# Nanobody variants against a myb/SANT-like protein

The target is myb/SANT-like DNA-binding domain-containing protein 1 from Tephritidae.

Target sequence: MDAGKEKRKKRSQWHKEEVDLLLDLWEEKLPQLRGCKRNSHVYADMAVEMATRGFVFSANEIQVKIHNLTNKYRDEKKIVGPSGGTPSAWGHYNKVHQILGATSPLTWKQ

Starting nanobody, numbered sequentially along the chain: EVQLVESGGGLVQAGGSLRLSCVASGINIEDNQLAWYRQPPGNERDWVATIYEDLTYYADSVKGRFTVSRDNAKNTLYLQMNSLEPEDTATYYCWDRDNNIWGQGTLVTVSS

Computed backbone of the complex, before any changes:
Amino acid sequence: MDAGKEKRKKRSQWHKEEVDLLLDLWEEKLPQLRGCKRNSHVYADMAVEMATRGFVFSANEIQVKIHNLTNKYRDEKKIVGPSGGTPSAWGHYNKVHQILGATSPLTWKQ
Amino acid sequence: EVQLVESGGGLVQAGGSLRLSCVASGINIEDNQLAWYRQPPGNERDWVATIYEDLTYYADSVKGRFTVSRDNAKNTLYLQMNSLEPEDTATYYCWDRDNNIWGQGTLVTVSS
Repeated sequence: MDAGKEKRKKRSQWHKEEVDLLLDLWEEKLPQLRGCKRNSHVYADMAVEMATRGFVFSANEIQVKIHNLTNKYRDEKKIVGPSGGTPSAWGHYNKVHQILGATSPLTWKQ
Repeated sequence: EVQLVESGGGLVQAGGSLRLSCVASGINIEDNQLAWYRQPPGNERDWVATIYEDLTYYADSVKGRFTVSRDNAKNTLYLQMNSLEPEDTATYYCWDRDNNIWGQGTLVTVSS
């Protein structure tokens, strides 16, 4: 739902090291993202942690990237899941599957 | 030709200061996310400082001693390094994150 997005100066794609760190942070923060009614502060925390490693993104850019990774994973899962014999060509598939593919309910107190 | 060229490195005694420059040509670095990295001899490249939308960020090891800045009119990124220590010895690189372009580096040697 992207009505009226402010035009942003073109930015390059996320570099591999930036995505790698984002995926680690996403896995770490996943319980907070699932457990919070409002989760904008979780994305802001991720932005701060990334910045301490030299990778500067806004909380919104983080949220958008995670949304796009989730959608990409869902599309790739349709290709991989039925056959099991067609591995994904997407280099982040296994890590995103590790984050999103667990079907177990949360076992932590909420 | 598109390139980033660092300069200002050299030999300096501990406690001294240096100012590094990174001049861009063939590209415009205005409003880009820009960074300094360094590679100590025999080690991996380490992040030093980043500037983006006039905000600055620093590795803990350099906070209070190093200042990153830029001059968009001169298409140039700077690193002011004060209170230099021998562990600051490294080849320093500038990086334009948004164009994914690295400079070739300038060597800084800090003697005790």

All structures and binding changes here are computed predictions, not measurements.

Variant 1. Applied to the starting nanobody, Arg97Thr in CDR3 is predicted to disfavor binding. Arg97 forms a salt bridge with target Glu18, hydrogen-bonds to target Ser12 and lies against target His15 and Phe57, while its backbone hydrogen-bonds to His15. With threonine, no reliable pose emerges. A short, neutral side chain probably lacks both the reach and the charge that this site calls for. The starting design remains the parent sequence.

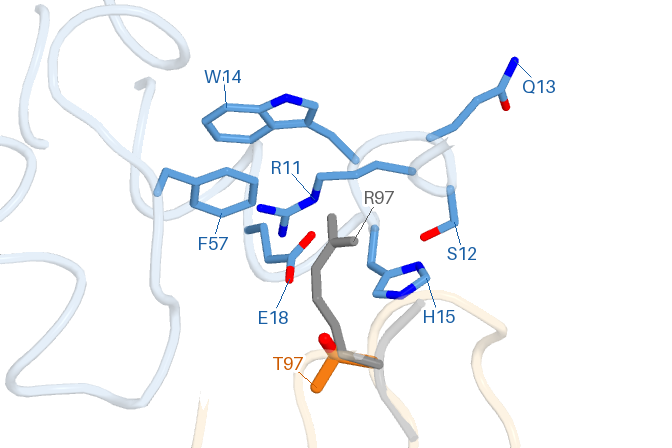
Arg97Thr overlaid on the parent pose near target Ser12, His15, Glu18 and Phe57, with the old side chain gray, the new one orange and target residues blue. Each close-up shows one of several predicted models, with close polar atoms joined by dashes; only those that persist from model to model count as bonds in the text.

Variant 2. As for Gln33Leu in CDR1, the binder ends up with worse predicted binding. Gln33 rests against target Val56 and hydrogen-bonds to its backbone, whereas the leucine variant cannot be placed with confidence. Leucine is similar in size but has no amide, which suggests that nonpolar contact alone does not make up for the hydrogen bond. Gln33 stays.

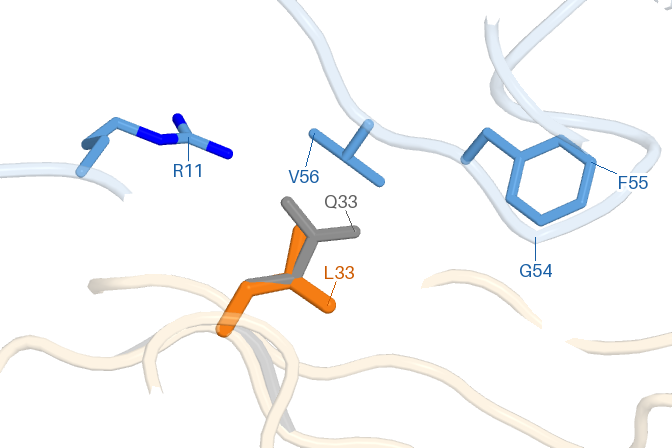
Gln33Leu overlaid on the parent pose, with target Gly54, Phe55 and Val56.

Variant 3. With Arg97Glu in place, modelled binding is weaker than for the parent sequence, and the pose is uncertain. The replacement reverses the charge that pairs with target Glu18. In the original arrangement, two acidic groups would face each other and probably repel. The replacement is dropped.

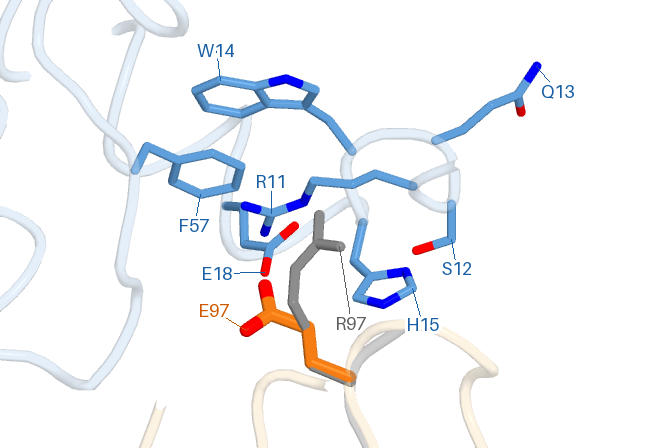
Arg97Glu overlaid on the parent pose, with target His15, Glu18 and Phe57.

Variant 4. The Arg97Val variant of the binder is predicted to lose affinity. Its position on the target is unresolved, but valine can supply neither the salt bridge to target Glu18 nor a side-chain hydrogen bond to target Ser12. Polar, acidic and nonpolar replacements have all fared worse, so arginine's combination of length and positive charge seems to matter. Arg97 is retained.

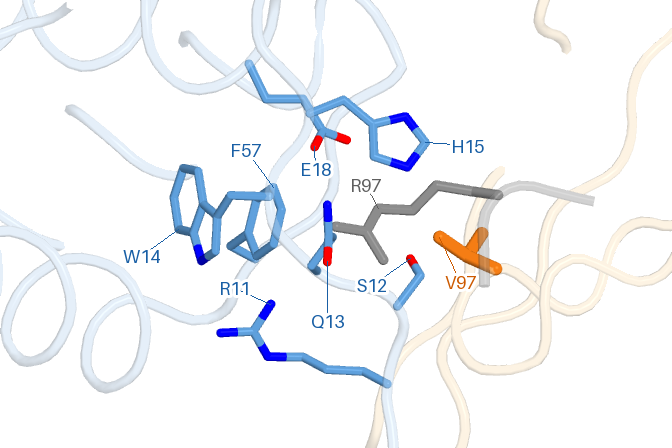
Arg97Val with target Ser12, His15, Glu18 and Phe57.

Variant 5. The Glu30Asp variant shows essentially unchanged binding in the prediction. Neither residue at this CDR1 position makes a lasting contact with the target. Shortening such a side chain while keeping its charge presumably alters little at the interface. The parent sequence keeps Glu30.

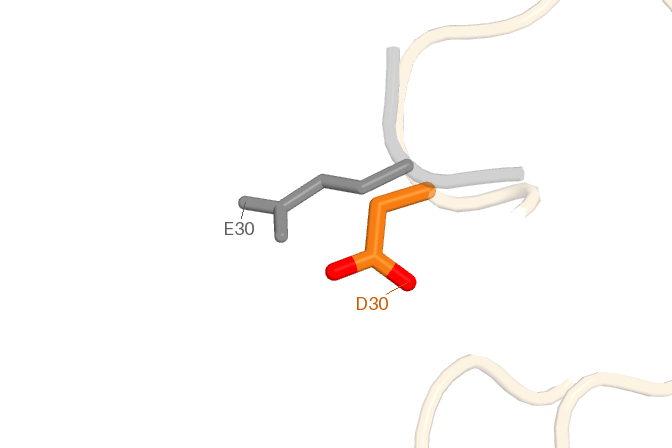
Glu30Asp, with no target residue near enough to be drawn.

Variant 6. Applied to the parent sequence, Thr50Gln in CDR2 disfavors computed binding. Thr50 sits against target Val56, and the glutamine variant yields no dependable pose. The longer side chain may not fit the space that compact threonine occupies. Thr50 stays.

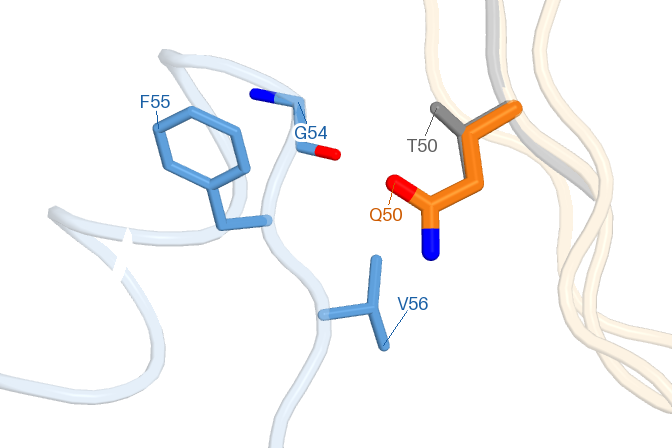
Thr50Gln overlaid on the parent pose, with target Gly54, Phe55 and Val56.

Variant 7. As for Asn32His in CDR1, the binder is expected to bind about as well as before. Neither asparagine nor histidine touches the target consistently, so the ring is apparently tolerated without adding anything. It is not carried forward.

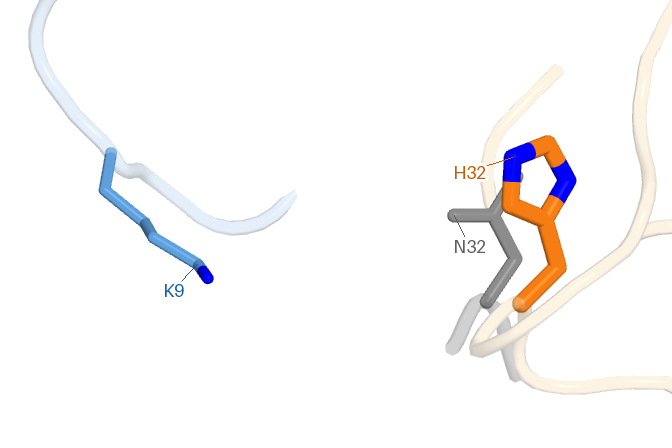
Asn32His with target Lys9.

Variant 8. With Tyr52Val in CDR2, predicted binding is about the same as for the parent sequence. Tyrosine lies against target Val56, while valine only grazes it. In this parent, the fuller contact seems to contribute little. With no clear gain from the change, Tyr52 stays.

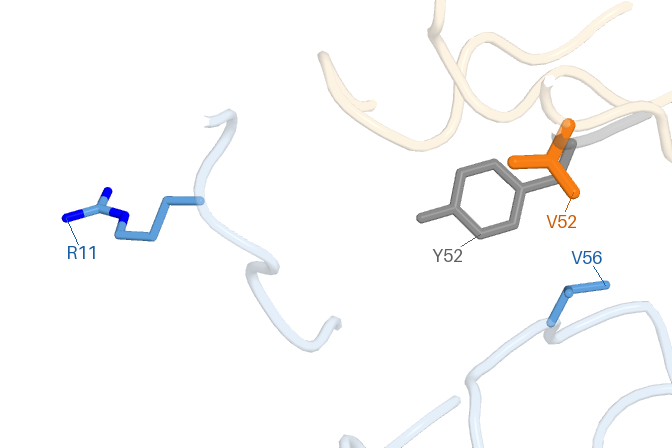
Tyr52Val with target Arg11 and Val56.

Variant 9. The Tyr57Leu variant gains predicted affinity. In CDR2, Tyr57 contacts target Ala51, in a helix, and Val56, in the following loop. Leucine keeps only the Ala51 contact, but binder Leu55 now meets target Val56, and binder Thr50 gains a hydrogen bond to the backbone of target Gly54. The smaller side chain may let the rest of CDR2 settle more closely against this loop. This variant becomes the parent sequence.

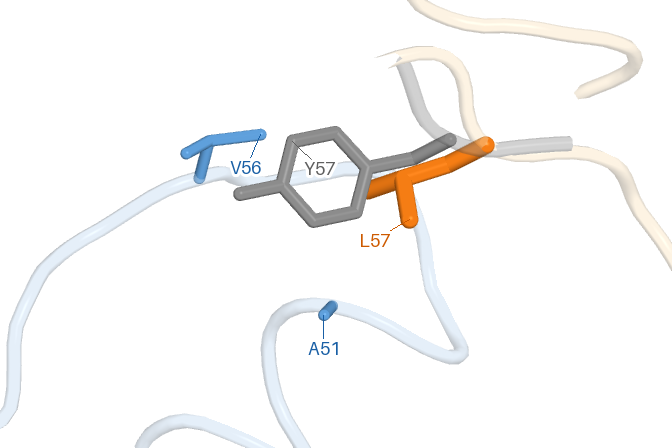
Tyr57Leu with target Ala51 and Val56.

Variant 10. The Asn32Asp variant shows better modelled binding. Like asparagine, aspartate makes no persistent target contact here, and the gains appear in CDR3. Binder Arg97 now hydrogen-bonds to the backbone of target Arg11, and binder Asp98 rests against the same residue. The added negative charge may attract the target's basic stretch from Arg8 to Arg11 at a distance, which would fit the lack of benefit from histidine. Asp32 joins Leu57 in the parent sequence.

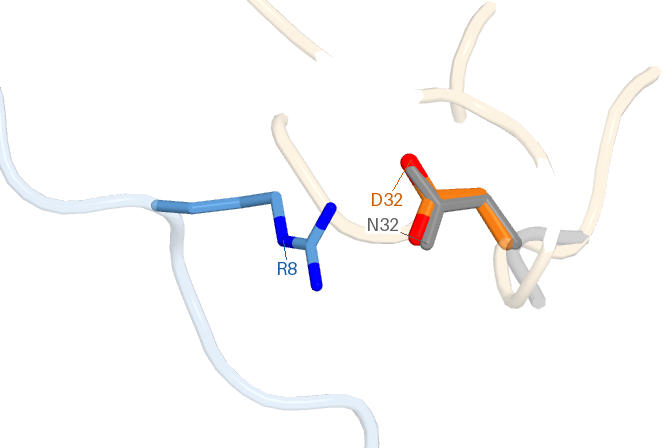
Asn32Asp with target Arg8, the previous binder overlaid on the new pose.

Variant 11. Applied to the parent sequence, Gln33Phe is predicted to disfavor binding strongly. No convincing pose is found. The phenylalanine ring is bulky and, like leucine, cannot reproduce glutamine's hydrogen bond to the backbone of target Val56. Both results point to a need for that polar interaction, and Gln33 is retained.

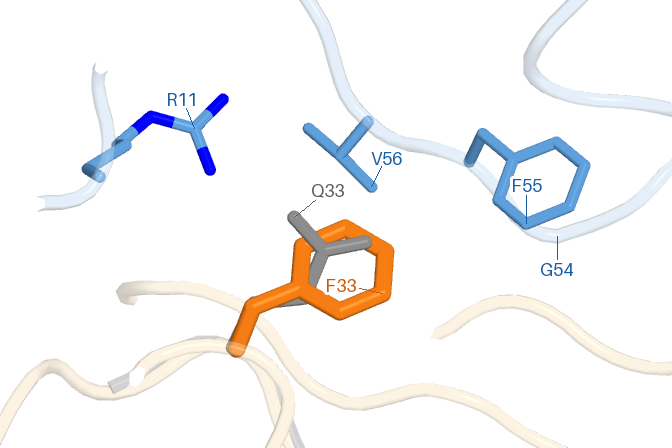
Gln33Phe overlaid on the parent pose, with target Gly54, Phe55 and Val56.

Variant 12. As for Trp95Thr in CDR3, the binder ends up with far worse computed binding. Trp95 lies against target His15, and the threonine variant has no well-defined placement. A small side chain probably cannot replace the broad surface that the indole ring offers the histidine. Trp95 stays.

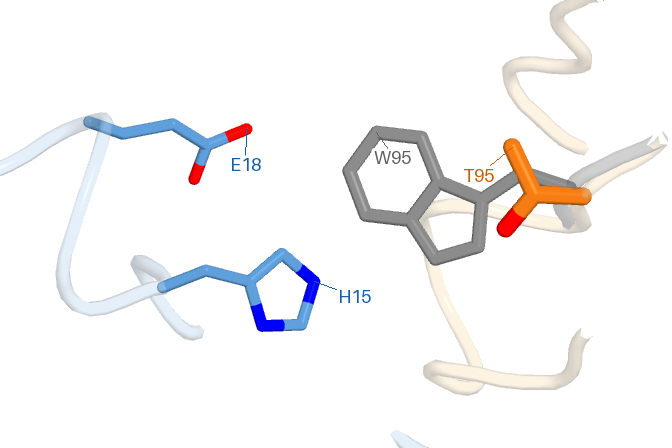
Trp95Thr overlaid on the parent pose, with target His15 and Glu18.

Variant 13. With Tyr52Lys in place, predicted binding is much weaker than for the parent sequence. In the current parent, Tyr52 touches target Val56 and also lies against target Arg11 and hydrogen-bonds to it. Lysine keeps only the Val56 contact, and its positive charge may repel Arg11. Valine was tolerated here in an earlier parent, where Tyr52 did not engage Arg11, so the position may have become more demanding. The replacement is dropped.

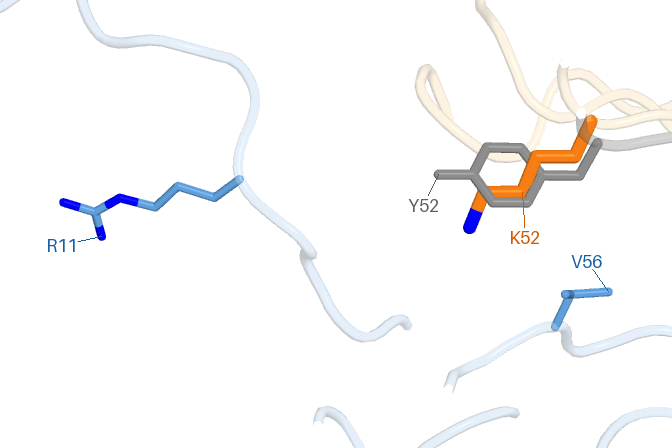
Tyr52Lys with target Arg11 and Val56.

Variant 14. The Asn100Tyr variant is expected to lose affinity. At this CDR3 position, both asparagine and tyrosine rest against target His15, so the contacts do not explain the loss. The parent sequence keeps Asn100.

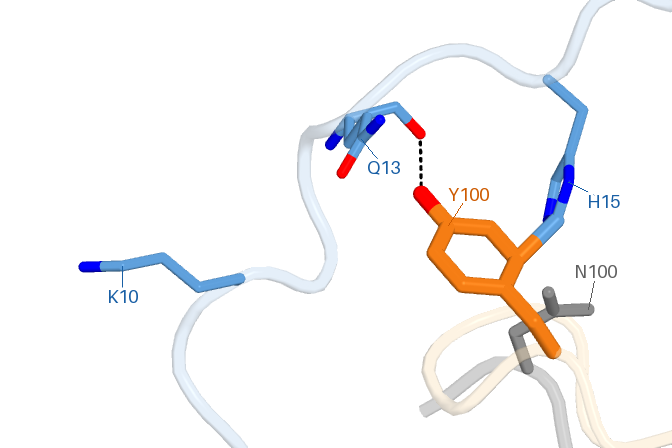
Asn100Tyr with target Lys10, Gln13 and His15.

Variant 15. The Tyr52Trp variant shows poorer predicted binding. Tryptophan still touches target Arg11 and Val56 and also reaches Arg8, but the hydrogen bond to Arg11 disappears. Elsewhere, binder Tyr37 gains a hydrogen bond to the backbone of target Arg53, and binder Trp47 and Trp95 gain contacts with target Thr52 and Phe55, respectively. Meanwhile, binder Thr50 loses its bond to target Gly54, and binder Leu55 and Leu57 part from target Val56 and Ala51. The larger ring appears to shift the binder, and the new contacts do not seem to repay what CDR2 gives up. Tyr52 stays.

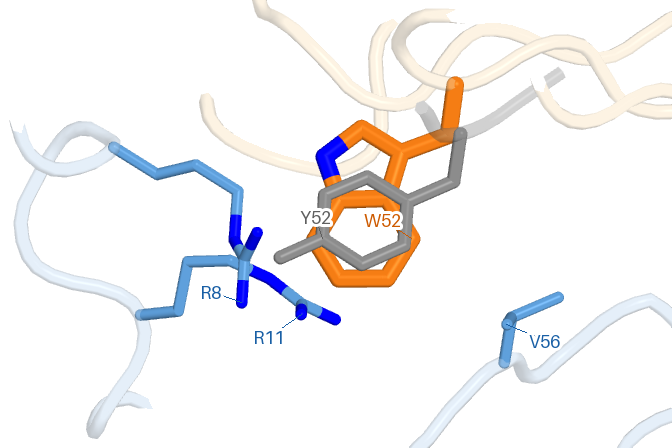
Tyr52Trp with target Arg8, Arg11 and Val56.

Variant 16. Applied to the parent sequence, Asp31Gly in CDR1 favors modelled binding. Neither residue is in stable contact with the target, so the contacts offer no explanation. Glycine might allow the loop a more suitable backbone shape, but that is conjecture. The replacement is carried forward.

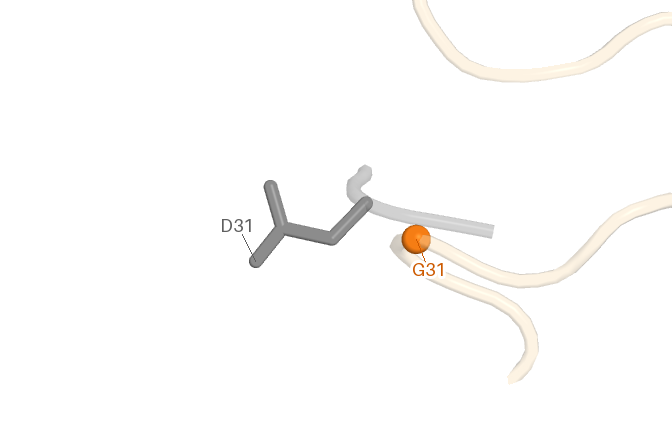
Asp31Gly, with no target residue near enough to be drawn.

The best design overall is Asp31Gly/Asn32Asp/Tyr57Leu. It is predicted to bind far better than the starting nanobody, with moderate confidence in the modelled interface.

Final sequence: EVQLVESGGGLVQAGGSLRLSCVASGINIEGDQLAWYRQPPGNERDWVATIYEDLTLYADSVKGRFTVSRDNAKNTLYLQMNSLEPEDTATYYCWDRDNNIWGQGTLVTVSS

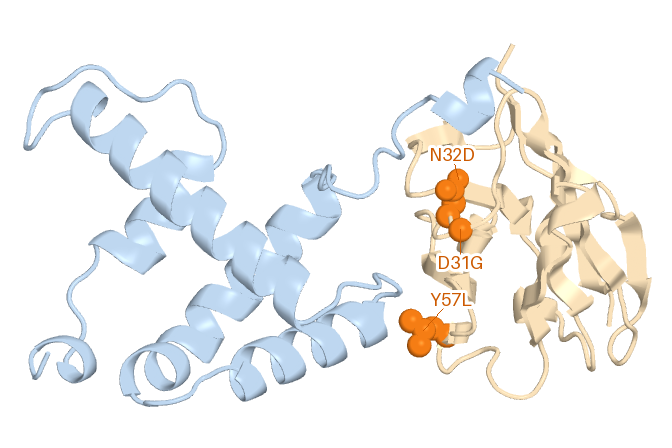
The whole final complex, with the target pale blue, the binder pale orange and the side chains that differ from the start as orange spheres.

The predictions favor a binder that engages two stretches of this target, Arg11 to Glu18 and Ala51 to Phe57. Binder position 97 does best with the long, positive side chain of arginine, which pairs with target Glu18 and hydrogen-bonds to the nearby target backbone. Against target His15, the preferred binder residues are a broad tryptophan at 95 and asparagine rather than tyrosine at 100.

Along the second stretch, the predictions favor hydrogen bonds to the target backbone, from the amide of binder Gln33 to Val56 and from compact binder Thr50 to Gly54. Binder Leu57 gives target Ala51 a medium-sized nonpolar partner, and binder Tyr52 links the two stretches through target Arg11 and Val56. Binder Trp47 and Leu55 add contacts, though neither was varied. Outside the direct interface, glycine at binder position 31 and aspartate at 32 are favored. One removes a negative charge and the other adds one, so overall acidity alone is a poor guide.

In the binder, the predictions argue against short or acidic side chains at 97, hydrophobic ones at 33, a small one at 95, a longer one at 50, and a positive charge or a larger ring at 52.